# Side chains at a nanobody interface with MecI

The target was the bacterial methicillin resistance regulatory protein MecI: MSDHQPIKPTETELEILQILWEHGPQTVRFVNEKQNEMKEVGYTTTLKIMQIMAEKNFIAADKTNRSHVYQALLPEEATQKQLLDKFLDTTFRGSAMKLVMQALGNHRTSEEELNQIRNLLDKLEGGQK

Starting nanobody (both chains numbered sequentially): EVQLLESGGGLVQPGGSLRLSCAASGFPITWFVMSWVRQAPGKGPEWVSGIITIGNKTYYADSVKGRFTISRDNSKNTLYLQMNSLRAEDTAVYYCARSWLLGGKFHVDYRGQGTLVTVSS

A model of the two together, with the target as the first chain:
Amino acid sequence: MSDHQPIKPTETELEILQILWEHGPQTVRFVNEKQNEMKEVGYTTTLKIMQIMAEKNFIAADKTNRSHVYQALLPEEATQKQLLDKFLDTTFRGSAMKLVMQALGNHRTSEEELNQIRNLLDKLEGGQK
Amino acid sequence: EVQLLESGGGLVQPGGSLRLSCAASGFPITWFVMSWVRQAPGKGPEWVSGIITIGNKTYYADSVKGRFTISRDNSKNTLYLQMNSLRAEDTAVYYCARSWLLGGKFHVDYRGQGTLVTVSS
């Protein structure tokens, strides 16, 4: 129905994206080796997850060689922005005002901090988006 | 520093051909999807074509299918657009764009300064 299906990489999928964003297109073996620097992950687990990510259009495979190379389709900044926008939509019904009011309403702030916040809000209104 | 430098624009008669080039520097094009966007005088931007640069999967706007061919040379870090059977309505500034693919649509991350294509008798 809609092209606006939310992207929601799992924690492991985001780890793999971060490896590809940092190192460029890479094989499953390379990604698995990077994962194993932080935690123990089997090669076949990494392979299956990356195949699923390709089906989700999070990454694309170049299968012209024996060792398939994968390219991230989702750039880091745009993915982070969409995850933030989805969080705003699901938690605050798309209202940046509600988010700001919740943060300020639960925080004790000095007059100096309020002035700094006021100045930030003025800048955001002038440089919207 | 990210830079995209388009070239190959010019004046051409209807039915003619041009090949646009885009030299990318500051990043490998294989790390991104790449696209061409055009903007006709007094109009908003129009996506023209895109490519997943690690493979050879290409995408085209209906208005240019069969006439335009996107390609790249990863070893030269360069994107191309071959434009055939040009029409007056193809007159525009053509921008090379570093892009990403989300929800089946190309979204521009960074674009160059553009190259002017004028199709006129």

All structures were generated by a model, and their effects on binding were predicted by scoring rather than measured.

## 1. W100->P

The first mutant put proline in place of the binder's W100, a CDR3 residue that rested against target P75 and A78. It scored far below the starting design, which remained the running best.

The mutant could not be placed on MecI with confidence. Proline removes the broad indole surface and restricts the backbone, so both lost packing and a distorted loop may have contributed.

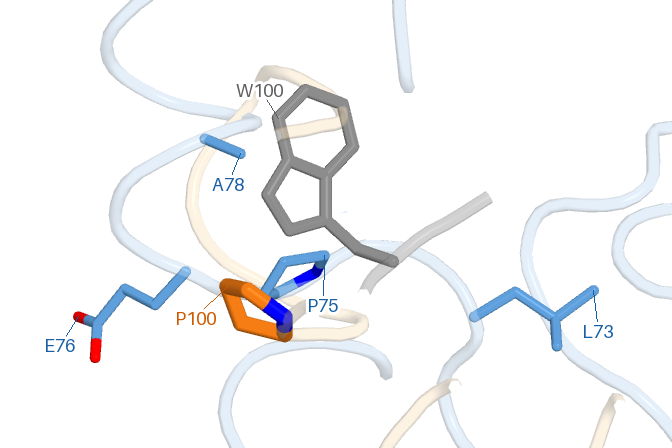
W100->P is laid onto the earlier pose, with the old side chain gray, the new one orange, and target L73, P75, E76 and A78 blue. Here and below, any dashes link polar atoms that lie close in one sampled model; the text follows the consensus of the predictions, so the two can differ.

## 2. L102->F + G104->N

Two CDR3 residues changed together: L102, which contacted target I7, and G104, which had no consistent partner on MecI. The predicted effect was positive, and both edits entered the running best.

Binder F102 lay against target L74 and P75, and binder W100 gained contacts with target L73 and L74. N104, like the glycine, formed no lasting contact. The added aromatic ring may have helped CDR3 cover this nonpolar loop, but neither edit was tested alone.

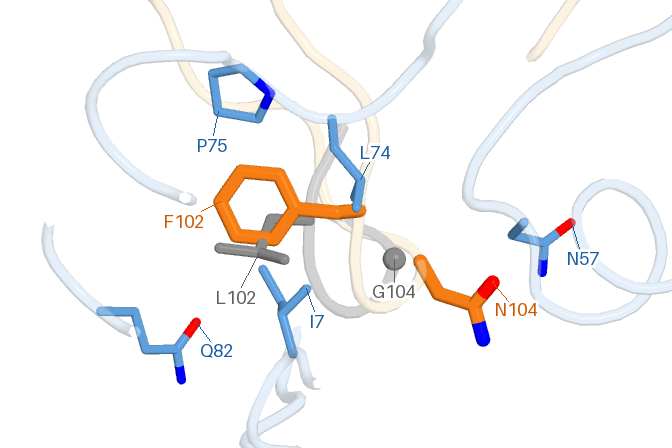
L102->F + G104->N is shown with target I7, N57, L74, P75 and Q82.

## 3. I54->Q

In CDR2, the binder's I54 sat among target P25, D62, Y70 and Q71, with a backbone hydrogen bond to Q71. The glutamine mutant was far inferior to the running best by the score and was dropped.

No reliable binding arrangement emerged. Isoleucine probably suited the proline ring and the carbon-rich parts of the neighboring target side chains, whereas an amide is costly to bury without hydrogen-bond partners.

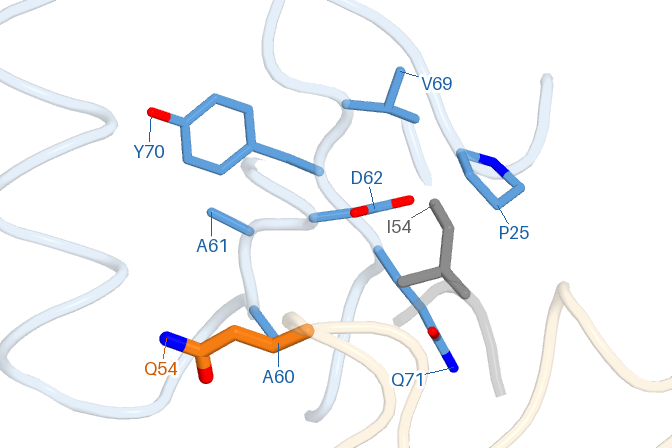
I54->Q is overlaid on the earlier pose among target P25, D62, V69, Y70 and Q71.

## 4. N56->G

This edit removed the side chain of N56, a CDR2 residue with no persistent target contact. The mutant scored above the running best and replaced it.

G56 did not engage MecI either, so the contacts did not explain the gain. Glycine allows backbone angles that other residues disfavor, which may have eased the CDR2 turn.

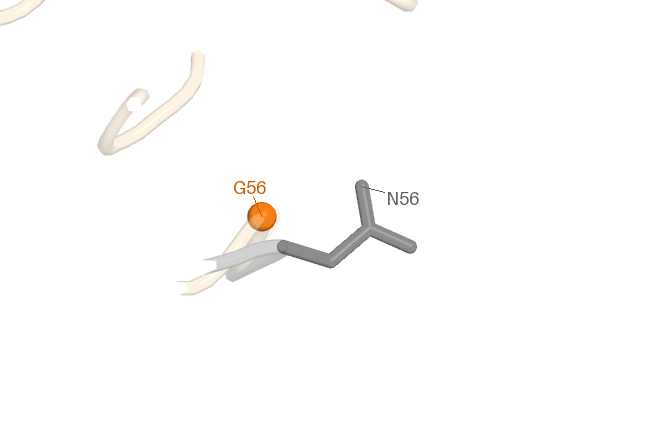
N56->G is shown with no target residue near enough to draw.

## 5. W31->V

The binder's W31, in CDR1, lay across target E22, H23, G24 and P25, where a helix gives way to a loop. Exchanging it for valine was expected to reduce affinity greatly, and tryptophan stayed.

The model found no convincing pose. A short, branched side chain probably could not span this stretch as the flat indole did, suggesting that hydrophobicity alone was insufficient.

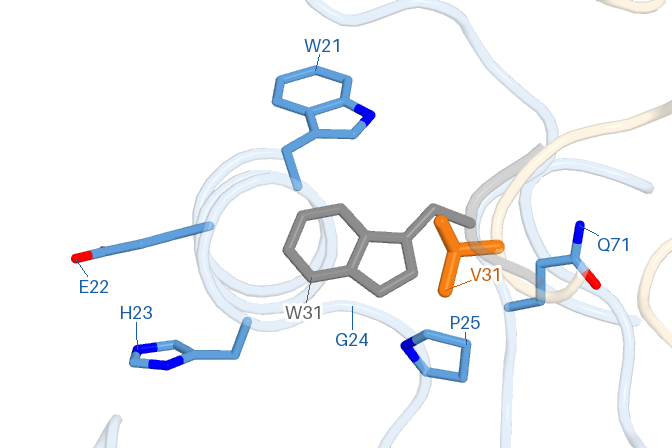
W31->V is placed on the earlier pose beside target E22, H23, G24 and P25.

## 6. T30->G

The neighboring CDR1 residue, T30, only grazed target P25 and Q71. With glycine there, the predicted effect was strongly negative, so the edit was not kept.

The complex could no longer be modelled confidently, a larger change than such light contacts would explain. Threonine may have helped hold CDR1 in the shape that presented W31, with glycine leaving it too flexible.

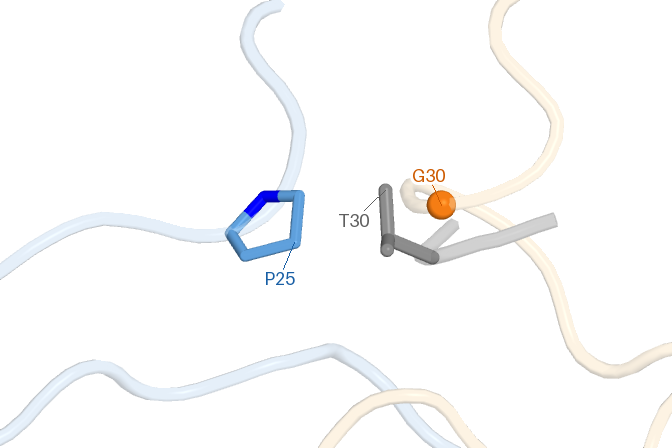
T30->G is shown near target P25.

## 7. G55->N

Asparagine replaced G55 of CDR2, which had made only glancing contact with target D62. The mutant was superior by the score and became the running best.

Binder N55 formed a hydrogen bond to the backbone of target A61, in a strand. Exposed backbone groups are natural partners for a small amide, and this added bond was the likely source of the gain.

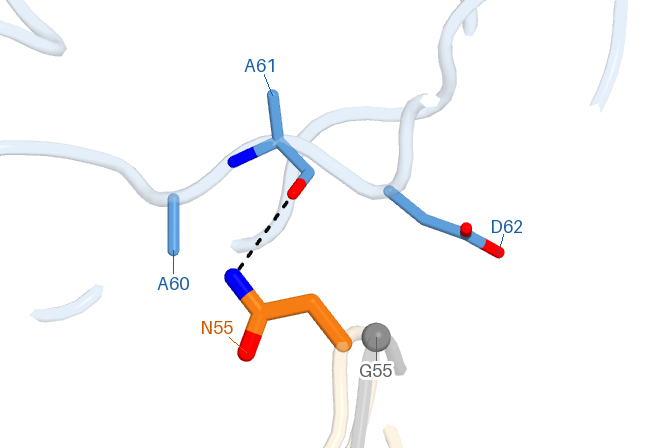
G55->N appears beside target A60, A61 and D62.

## 8. W100->Y

In the running best, the binder's W100 covered target L73, L74 and P75. A mutant with tyrosine at this CDR3 position scored far below it and was set aside.

Y100 retained only the contact with target P75. Its smaller ring apparently could not cover the leucines as well. Together with the proline mutant, this suggested that the site favored the full size and shape of tryptophan.

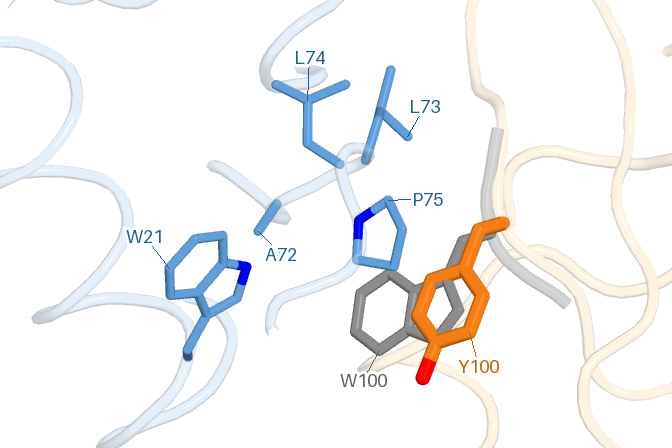
W100->Y is shown with target W21, A72, L73, L74 and P75.

## 9. N55->L

Here leucine replaced the CDR2 asparagine that bonded to the backbone of target A61. A large reduction in affinity was expected, and the running best kept N55.

The mutant's placement on MecI was uncertain. Leucine's side chain cannot form the hydrogen bond, but glycine had also lacked it and still gave a defined complex. Branched nonpolar bulk therefore probably fitted poorly beside the target's backbone and acidic D62.

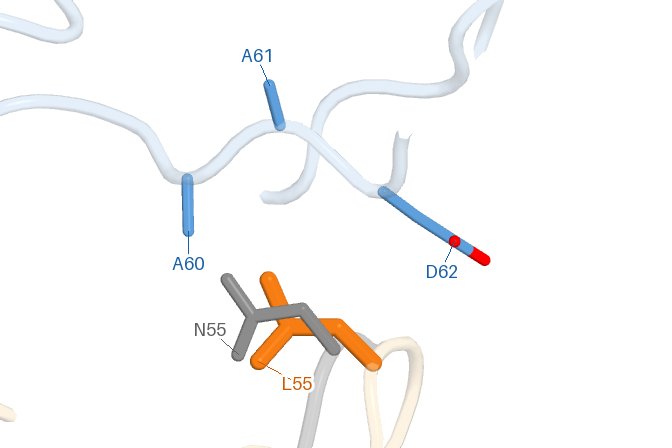
N55->L appears next to target A60, A61 and D62.

## 10. F32->R + I54->L

Both F32 in CDR1 and I54 in CDR2 made backbone hydrogen bonds to target Q71, and I54 also nestled against target P25, A60, D62, V69 and Q71. The double mutant was inferior by the score, and neither edit was carried forward.

Both hydrogen bonds survived, as backbone bonds can when side chains change. L54 traded target A60 for Y70, binder N55 gained contact with target D62, and binder F102 lost target L74. The altered packing may have been less favorable, though the cost could not be assigned to either edit.

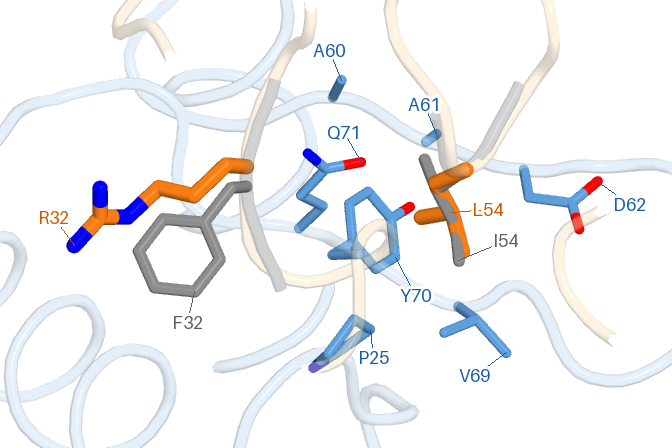
F32->R + I54->L is shown with target P25, A60, D62, V69, Y70 and Q71.

## 11. F32->K + T53->R

This mutant placed positive charges at the binder's F32, whose backbone bonded to target Q71, and at T53, a CDR2 residue that brushed the same glutamine. Its predicted effect was strongly negative, leaving the running best unchanged.

No dependable pose was obtained. Two long, charged side chains may have crowded the area around target Q71 or disturbed the binder's own loops, but their separate effects were unknown.

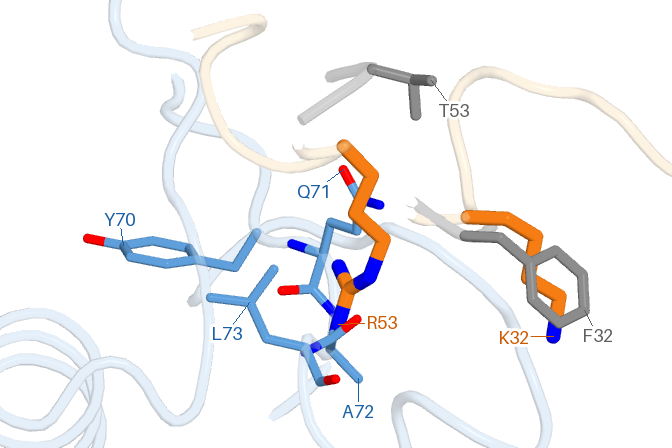
F32->K + T53->R is laid onto the earlier pose near target Y70, Q71, A72 and L73.

## 12. V33->N

The binder's V33, in CDR1, lay at the fringe of target Q71 and L73. The asparagine mutant scored far below the running best and was discarded.

It lacked a well-defined bound position, which valine's faint contacts did little to explain. Valine may have supported the surrounding loops through nonpolar packing that an amide could not supply.

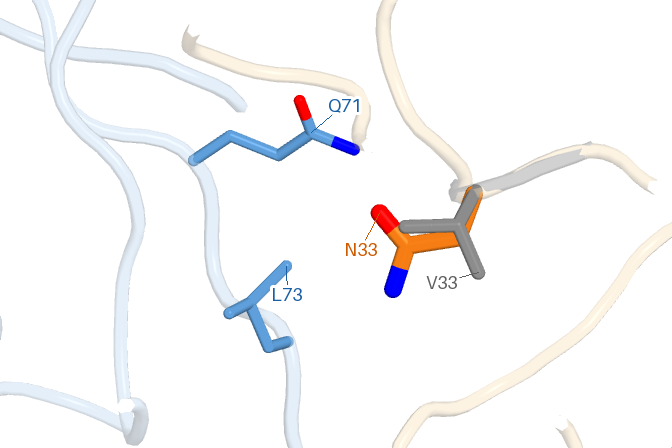
V33->N is superimposed on the earlier pose with target Q71 and L73.

## 13. W31->N

Asparagine took the place of the CDR1 tryptophan that spanned target E22 through P25. The edit was expected to reduce affinity and was not retained.

N31 only skimmed target G24, P25, Q71 and A72, while binder T30 gained a backbone hydrogen bond to target Q71. That bond apparently did not make up for the missing indole. Asparagine cost less than valine had, but both results pointed to a need for broad coverage.

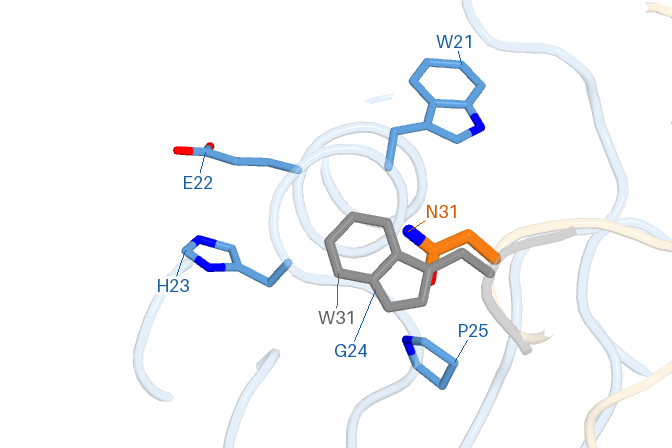
W31->N is shown beside target W21, E22, H23, G24 and P25.

## 14. I54->R

Arginine replaced the CDR2 isoleucine that touched target P25, A60, D62, V69 and Q71. By the score, this mutant was inferior to the running best, which kept I54.

R54 formed a salt bridge with target D62 and preserved the backbone bond to Q71 and most of the packing, but lost target A60. Binder N55 also gained contact with D62. Arginine's long carbon chain may have partly mimicked isoleucine, making it less damaging than glutamine, while the salt bridge probably failed to repay the cost of stripping water from the charges.

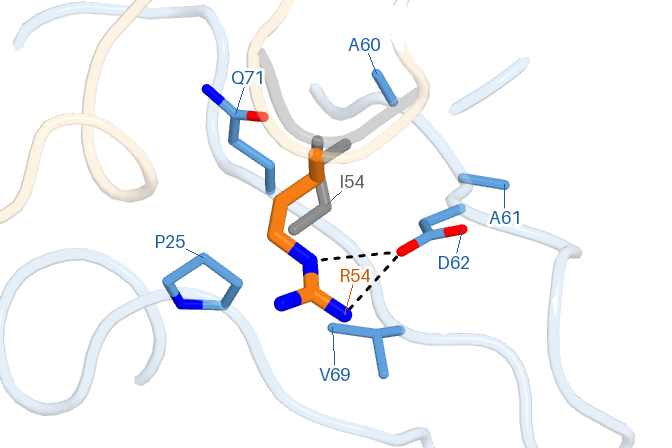
I54->R appears among target P25, A60, D62, V69 and Q71.

## 15. I54->L + L101->P

One edit changed the binder's I54, seated between target P25 and the nearby strands. The other changed L101 in CDR3, whose backbone was hydrogen-bonded to that of target L73. The pair scored far below the running best and was rejected.

L54 again exchanged target A60 for Y70 and kept its bond to Q71. P101 had no stable target contact, although binder V33 now leaned on target L73. Proline lacks a backbone NH and constrains the loop, which plausibly broke the pairing with L73. The milder loss in the other I54->L mutant fitted this reading without isolating the proline's effect.

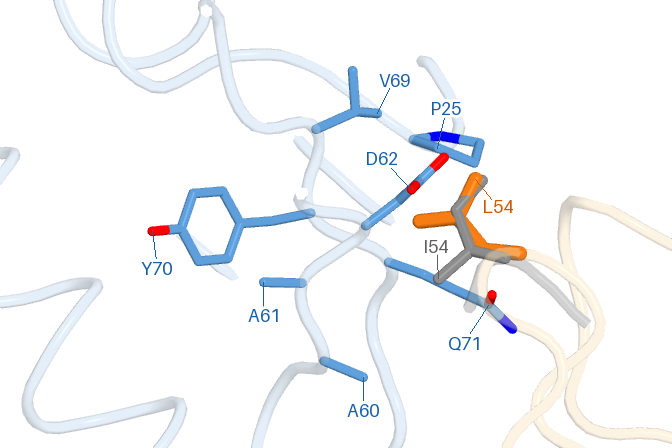
The I54->L edit is shown with target P25, A60, D62, V69, Y70 and Q71.

## 16. H107->V

Valine replaced H107, a CDR3 residue without a regular contact on MecI. The edit was expected to enhance affinity and joined the running best.

V107 also formed no lasting target contact, but binder L101 now rested against target L73 in addition to bonding with its backbone. The benefit was probably indirect, perhaps through a change in how CDR3 was held.

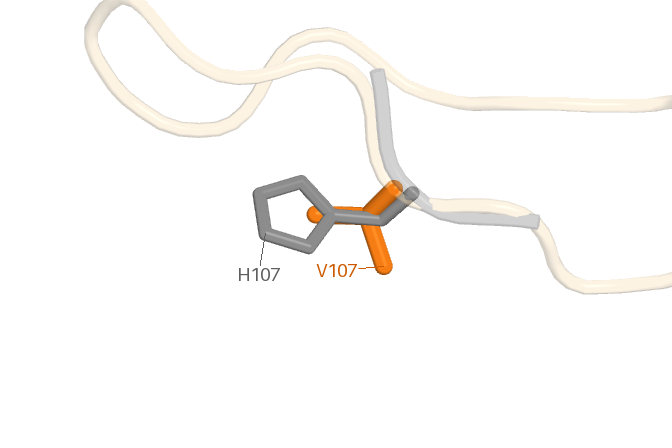
H107->V is shown with no target residue within drawing range.

## The overall best design and what MecI favored

The overall best carried G55->N + N56->G + L102->F + G104->N + H107->V. It scored far above the starting design, and its interface was predicted with confidence.

Final sequence: EVQLLESGGGLVQPGGSLRLSCAASGFPITWFVMSWVRQAPGKGPEWVSGIITINGKTYYADSVKGRFTISRDNSKNTLYLQMNSLRAEDTAVYYCARSWLFGNKFVVDYRGQGTLVTVSS

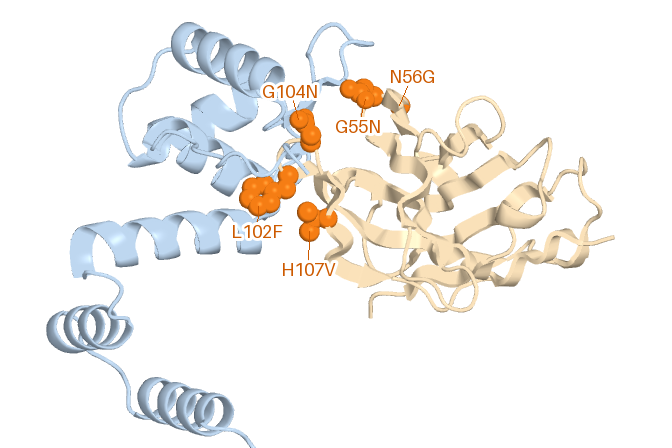
The final complex is shown with MecI pale blue, the binder pale orange, and side chains that differ from the start as orange spheres.

The predictions favored broad aromatic surfaces at two sites. Binder W31 covered target E22 through P25, and binder W100 covered target W21 and A72 through P75. Beside it, binder F102, which arrived together with N104, reached target I7, L74, P75 and A78.

In CDR2, the favored design used aliphatic side chains for packing: I52 met target A60 and L73, and I54 fitted between target P25 and the strands. A small amide at binder position 55 bonded to the backbone of target A61. The binder's own backbone supplied further hydrogen bonds, from F32 and I54 to target Q71 and from L101 to target L73. Away from direct contact, the predictions preferred G56 and V107 in the binder.

The binder edits to avoid, by these predictions, were smaller residues at either tryptophan, polar or charged residues at 54, and leucine at 55. Combinations with a positive charge at 32 or 53, leucine at 54 or proline at 101 also fared poorly, although those edits were never isolated. T30 and V33 were best retained despite their light contacts, possibly because they supported the loops that carried the interface.